Scientist: What is the target, and where does the binder sit?

Colleague: It is YafP, an acetyltransferase from Enterobacteriaceae. The binder, a nanobody, is modelled against a mostly helical site with adjoining loops and strands. The structures and binding effects may be plausible, but all are computed, not measured.

Scientist: The target sequence is: MHIRAYRDSDLPLLCQIFLRAVRETASRDYTPGQIAAWAQVDETRWRQKLADSIGLVAVVNSQPVGFITAIGTHIDLLFVSPDRARQGIGARLSRRSAFSIQRKS

The starting nanobody is: QVQLQESGGGLVQAGGSLRLSCAASGSTSSLFDMGWYRQAPGKQRELVAHSAELMKDHYADSVKGRFTISRDNAKNTVYLQMNSLKPEDTAVYYCNAALTPGRIGEYGYWGQGTQVTVSS

Predicted starting complex, target first:
């Protein structure tokens, strides 16, 4: 696994990681049909949020599996693919993001 | 610890409009999902509209094209613009907010509700 900076071409993959996490959580309370109807990303809102963000992407076997974003010194988004849960990916993203935030401030 | 306060309900004639507001206060820095539910007498509470950060707004089929949800994240406030109101829209309208994506309703915070009554 390695961590690299976010780049604009990652956006569709980040949206998919986010949607998978949301859908897994929602499956406790909703049917698949209900989830499909309301759990749809808005790419415009994503691009607006990321325009002012510092983003890092975790990659395993050439596949993005998690990401973190920060706005200023605040961590804003942190998501890991459900398939990679409990492999320490979130902690490594957080540690790496904290280092980047300190360098910029 | 989030508190939700609805406002903007009232009595309106069919075809009229109302705008509901729901302001969140307390530990609101991480509110992800906000939405509106309604409950008519003798019926179960039903979703009306849902606004989540980074996702498309979602509406119940019965209100599509007539109602618009909007959100002011700086004020932690969600609005429901209700146009072309029908007597069937008569209900208590509840605001809901949650900190975790995909956990709206049962696992979130609820307001006390505001009455909307649409007369013929």
């Amino acid at each position: 696994m390695h961590i690299r900076a976010y780049r604009d071409s990652d956006l569709p993959l980040l949206c998919q990681i986010f949607l998978r996490a949301v859908r897994e959580t929602a499956s406790r309370d909703y049917t698949p049909g209900q989830i499909a109807a309301w759990a749809q990303v808005d790419e415009t809102r994503w691009r607006q949020k990321l325009a002012d963000s510092i983003g890092l992407v975790a990659v395993v076997n050439s596949q993005p599996v998690g990401f973190i974003t920060a706005i200023g010194t605040h961590i804003d988004l942190l998501f890991v693919s459900p398939d990679r849960a409990r492999q320490g990916i979130g902690a490594r993203l957080s540690r790496r993001s904290a280092f980047s935030i300190q360098r910029k401030s | 610890q989030v508190q939700l306060q609805e406002s903007g309900g009232g009595l309106v004639q069919a075809g009229g409009s109302l705008r509901l507001s729901c302001a969140a206060s307390g530990s609101t820095s991480s509110l992800f999902d906000m939405g509106w539910y309604r409950q008519a007498p003798g019926k179960q509470r039903e979703l009306v509209a849902h606004s989540a950060e980074l996702m498309k707004d979602h509406y119940a089929d019965s209100v599509k094209g007539r109602f618009t949800i909007s959100r002011d994240n700086a004020k932690n406030t969600v609005y429901l613009q209700m146009n072309s109101l029908k007597p069937e829209d008569t209900a208590v309208y509840y605001c809901n907010a949650a900190l975790t994506p995909g956990r709206i309703g049962e696992y979130g915070y609820w307001g006390q509700g505001t009455q909307v009554t649409v007369s013929s």

How do they meet?

Colleague: Numbering runs sequentially along each chain, with no antibody scheme. The binder's CDR2 lies across the target's W38 to K49 stretch, CDR1 touches target F18, and CDR3 reaches target V22, T25, Y30 and F79.

Scientist: With that as the working design, what is the binding outcome of M55G?

Colleague: A predicted reduction. This CDR2 methionine rests against target F18, V22, W38, A39 and Q40, and its backbone hydrogen-bonds to R45. The variant has no reliable placement, plausibly because glycine empties that space and loosens the loop.

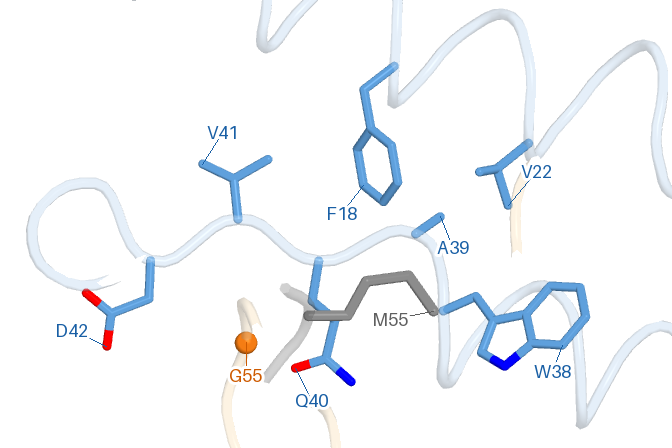
M55G near target F18, V22 and W38, with the old side chain gray, the new orange and target residues blue. Dashes in these pictures mark polar contacts in a single prediction; a bond that most other predictions lack is treated as absent in the text.

Scientist: Imagine a version differing only by L54I and H58I. How would its affinity compare?

Colleague: Lower, by prediction. In CDR2, L54 nestles among target R45, W46, K49 and L77, with backbone hydrogen bonds to D42 and W46, while H58 touches A37 and W38. The variant's position is uncertain, and neither mutation can be blamed separately.

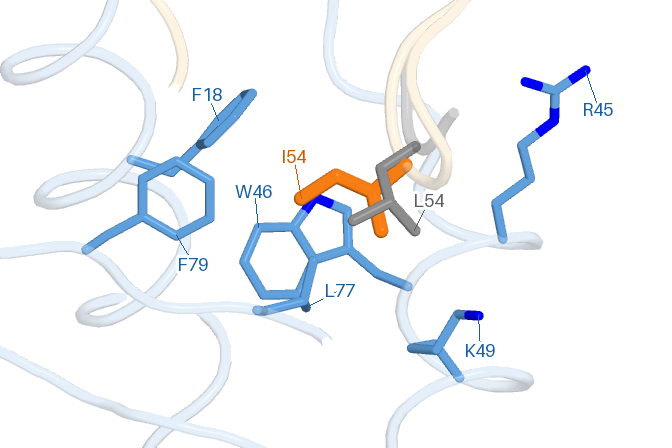
L54I beside target F18, W46, K49 and L77.

Scientist: Does E53D make it a weaker binder?

Colleague: Yes, it is predicted to be weaker. E53 in CDR2 forms a salt bridge with target K49. Aspartate keeps the charge but is a carbon shorter, so reach may matter, though no dependable pose emerges to show it.

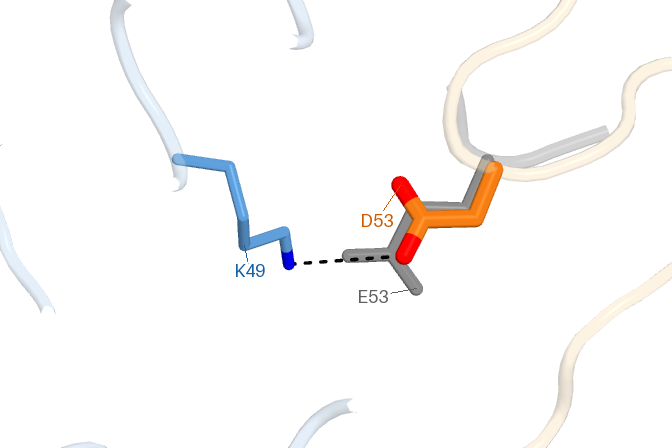
E53D beside target K49.

Scientist: What happens with L54F?

Colleague: Modelled binding deteriorates, and the docking is uncertain. Phenylalanine is still hydrophobic, but its rigid ring may not fit where leucine sits between target W46 and L77.

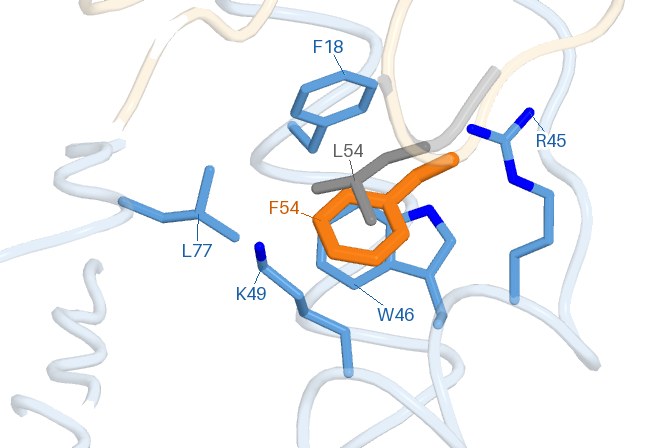
L54F among target R45, W46, K49 and L77.

Scientist: Does Y107L bind more tightly than the working design?

Colleague: No, predicted binding is essentially unchanged. Neither residue at this CDR3 position keeps a steady hold on the target, so we stay with the starting sequence.

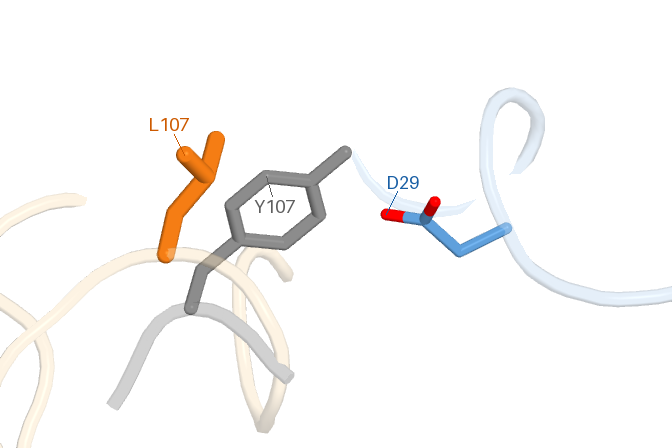
Y107L near target D29.

Scientist: What is the outcome of L54H with H58L?

Colleague: A computed reduction, with no trustworthy pose. A polar ring replaces the leucine beside target W46 and L77, while leucine replaces the histidine against A37 and W38. Either could be responsible.

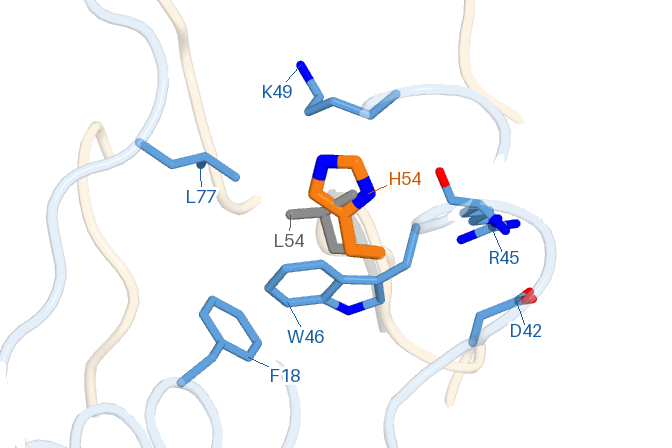
L54H, overlaid on the earlier pose, near target W46, K49 and L77.

Scientist: How would affinity compare with D57W alone?

Colleague: It is expected to be lower. D57 in CDR2 pairs with target R45, and bulky, neutral tryptophan cannot make that salt bridge. This is a likely cause, although the variant cannot be placed with confidence.

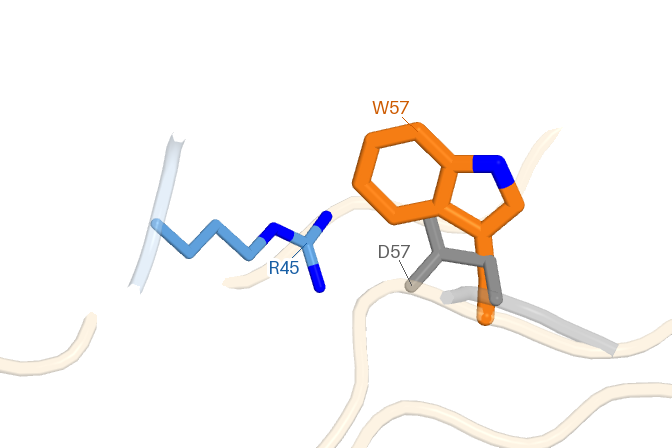
D57W, overlaid on the earlier pose, beside target R45.

Scientist: Does E106K weaken binding?

Colleague: No, the prediction is stronger binding. E106 in CDR3 puts a negative charge near target D29, whereas lysine lies against D29 and forms a salt bridge. Turning repulsion into attraction probably explains the gain. E106K joins the working design.

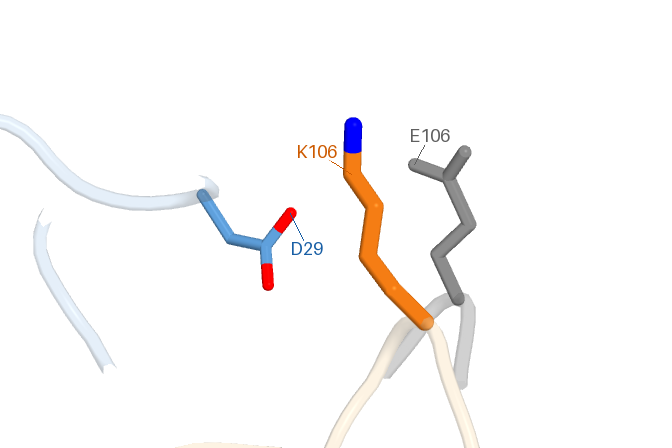
E106K beside target D29.

Scientist: What happens when it also carries P101W?

Colleague: Predicted binding deteriorates sharply. This CDR3 proline fits against target F18, V22 and F79. Tryptophan is much larger and gives up proline's backbone constraint, and either change could explain why no convincing pose appears.

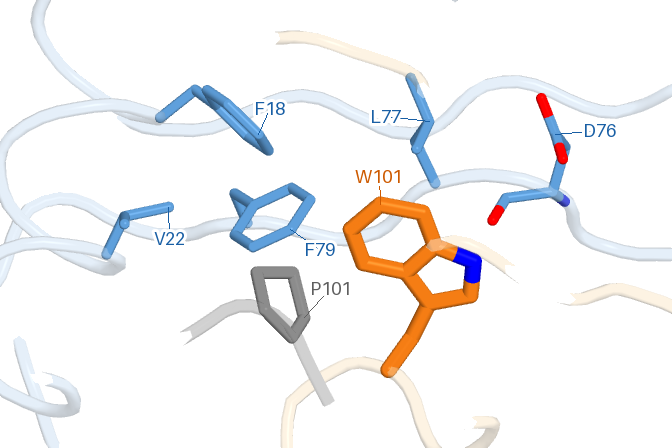
P101W, overlaid on the earlier pose, near target F18, V22 and F79.

Scientist: Does a variant with E53D and L54Y bind more tightly?

Colleague: No, it is modelled as far weaker, with no settled placement. E53 pairs with target K49, though it also lies near the like-charged D76, and L54 contacts F18, W46, K49 and L77. Shortening one and enlarging the other may disrupt both, but their shares are unclear.

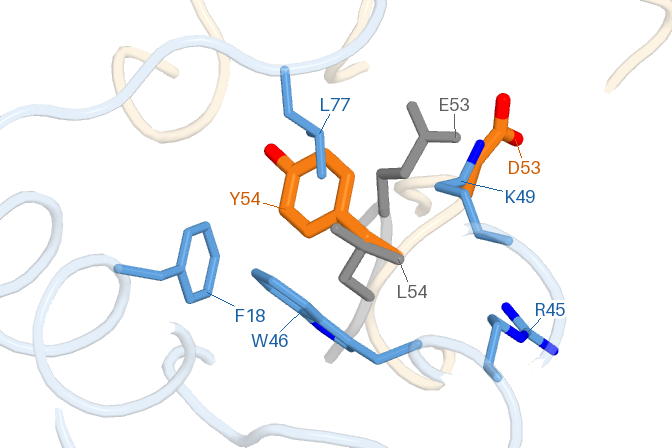
L54Y with E53D, near target F18, W46 and K49.

Scientist: What is the outcome of H50F with Y107G?

Colleague: A large predicted improvement. Position 50 in CDR2 touches target W38 before and after, and phenylalanine may be the better nonpolar partner. Glycine at 107 drops tyrosine's faint contact with target D29, while binder R103 gains a salt bridge to D29. This step cannot divide the credit, and both mutations enter the working design.

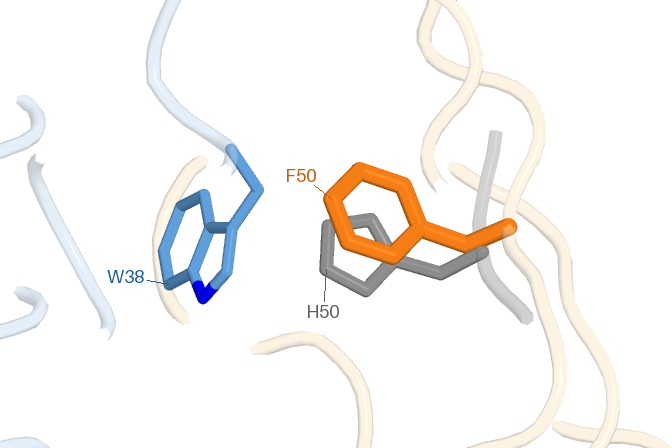
H50F beside target W38.

Scientist: Imagine that design with only M55L added. How does it compare?

Colleague: Its computed affinity is lower. Leucine keeps the contacts with target F18, A39 and Q40 and the backbone bond to R45, but trades W38 for V41. Methionine's longer, unbranched chain may follow this surface better.

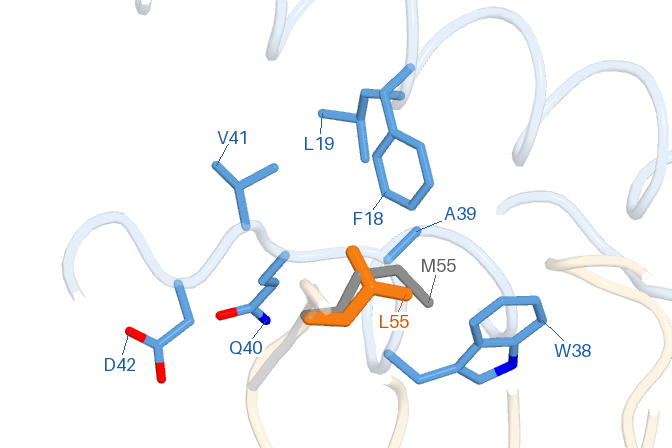
M55L near target F18, W38 and V41.

Scientist: Do A98G and I104P together weaken it?

Colleague: Yes, greatly, in the prediction. Both are in CDR3, where position 98 has no steady target contact either way. Proline keeps the backbone hydrogen bond from 104 to target Y30 and adds contact with W38, and binder K106 gains a salt bridge to D29. However, binder F32 loses target F18 and L77, and binder K56 loses D42, suggesting a shifted fit.

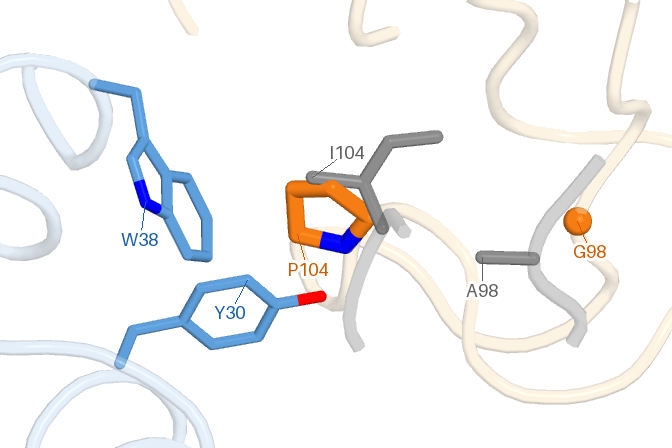
I104P with A98G, near target Y30 and W38.

Scientist: What happens with I104P by itself?

Colleague: Modelled binding deteriorates, though less. Proline keeps the bond to target Y30 and touches Y30 and W38, but binder E53 loses its packing against K49, and P101 loses F18. Local gains seem to cost contacts elsewhere. The comparison also suggests that A98G added harm, perhaps by loosening the loop.

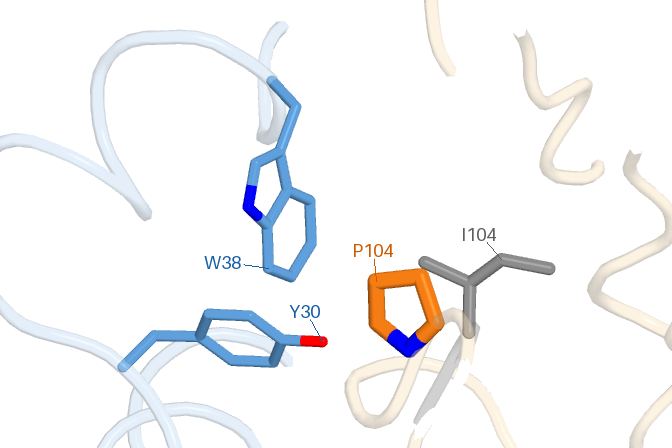
I104P beside target Y30 and W38.

Scientist: Does I104R bind more tightly?

Colleague: No, it is predicted to be far weaker. The backbone bond to target Y30 disappears, and arginine finds no lasting partner. Binder F32 also loses L77, and P101 loses F18. Isoleucine may help hold CDR3 in a shape that supports these contacts.

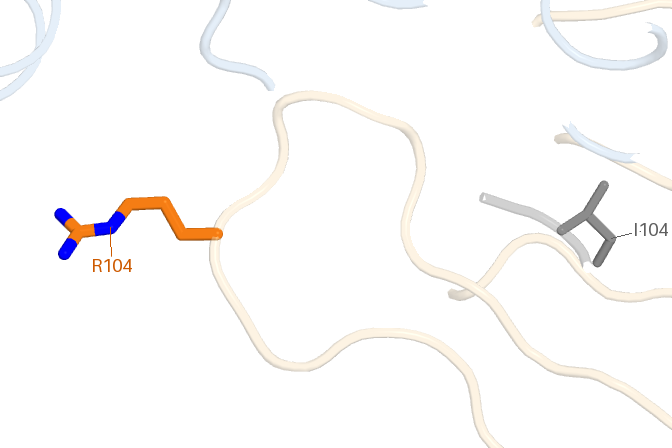
I104R, with the old binder overlaid on the new pose and no target residue near enough to draw.

Scientist: What is the outcome of M55L and I104P combined?

Colleague: A predicted reduction. Leucine keeps methionine's contacts here, including target W38, and proline keeps the bond to Y30 while touching Y30 and W38. Binder L54 gains contact with R45, and H58 a hydrogen bond to the backbone of A37. The contacts don't explain the decline, but each mutation also fares worse alone.

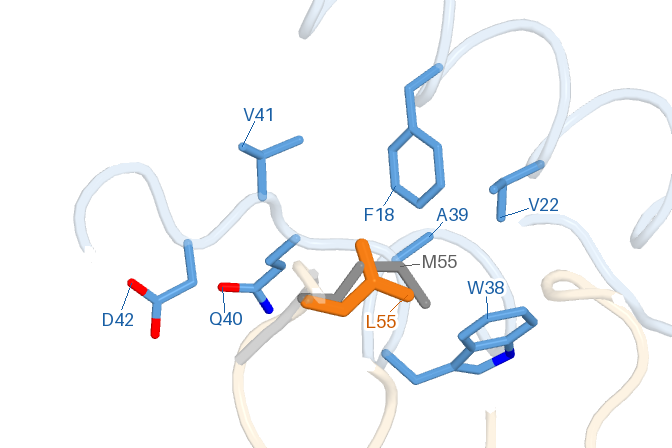
M55L near target F18, W38 and Q40.

Scientist: How would affinity compare with the reversal F50H?

Colleague: It is computed to be far lower. Both rings touch target W38, so the difference may lie in how well the less polar phenylalanine tolerates burial there. Because G107 stays in place, this isolates F50 as a major contributor.

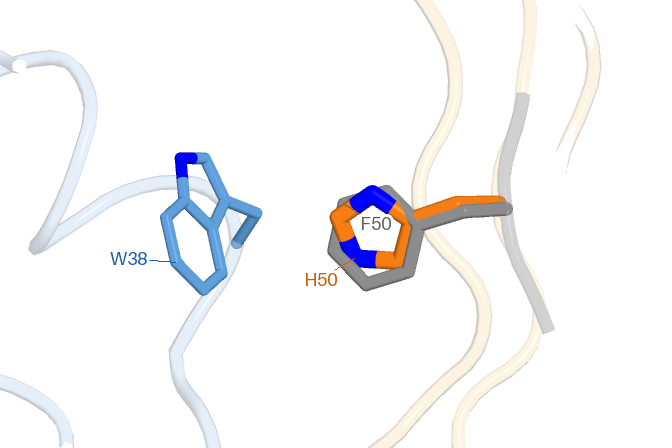
F50H beside target W38.

Scientist: Which design comes out best overall?

Colleague: The one with H50F, E106K and Y107G. It is predicted to bind far better than the start, with moderate confidence in its interface. Its sequence is: QVQLQESGGGLVQAGGSLRLSCAASGSTSSLFDMGWYRQAPGKQRELVAFSAELMKDHYADSVKGRFTISRDNAKNTVYLQMNSLKPEDTAVYYCNAALTPGRIGKGGYWGQGTQVTVSS

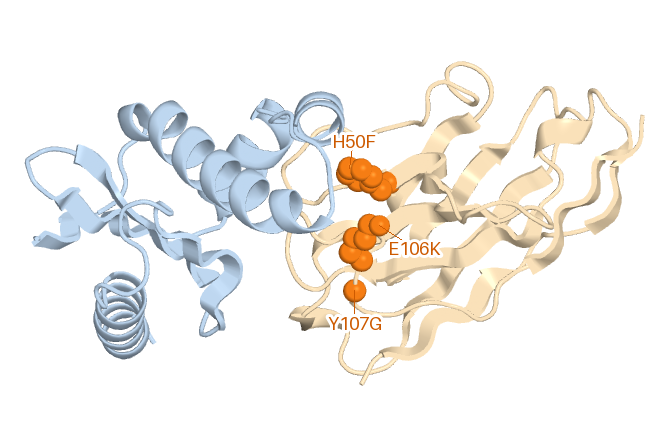
The final complex, with the target pale blue, the binder pale orange and side chains that differ from the start as orange spheres.

Scientist: So what does this target want from a binder?

Colleague: The predictions favor a closely fitted hydrophobic center: binder F50 against target W38, L54 against W46 and L77, and M55 and P101 around F18, supported by F32. Backbone hydrogen bonds from CDR2, and from I104 to target Y30, help anchor it.

Around that center they favor complementary charges: binder E53 for target K49, D57 for R45, and positive side chains near D29. In the final model R103 makes that salt bridge, while K106 rests against D29 and Y30. Position 107 appears to need no aromatic ring.

They disfavor an acid at 106, histidine at 50, shortening E53, tryptophan at 57 or 101, and the replacements tried at 54, 55 and 104. Even a similar side chain, or one that adds contacts, can lower predicted binding.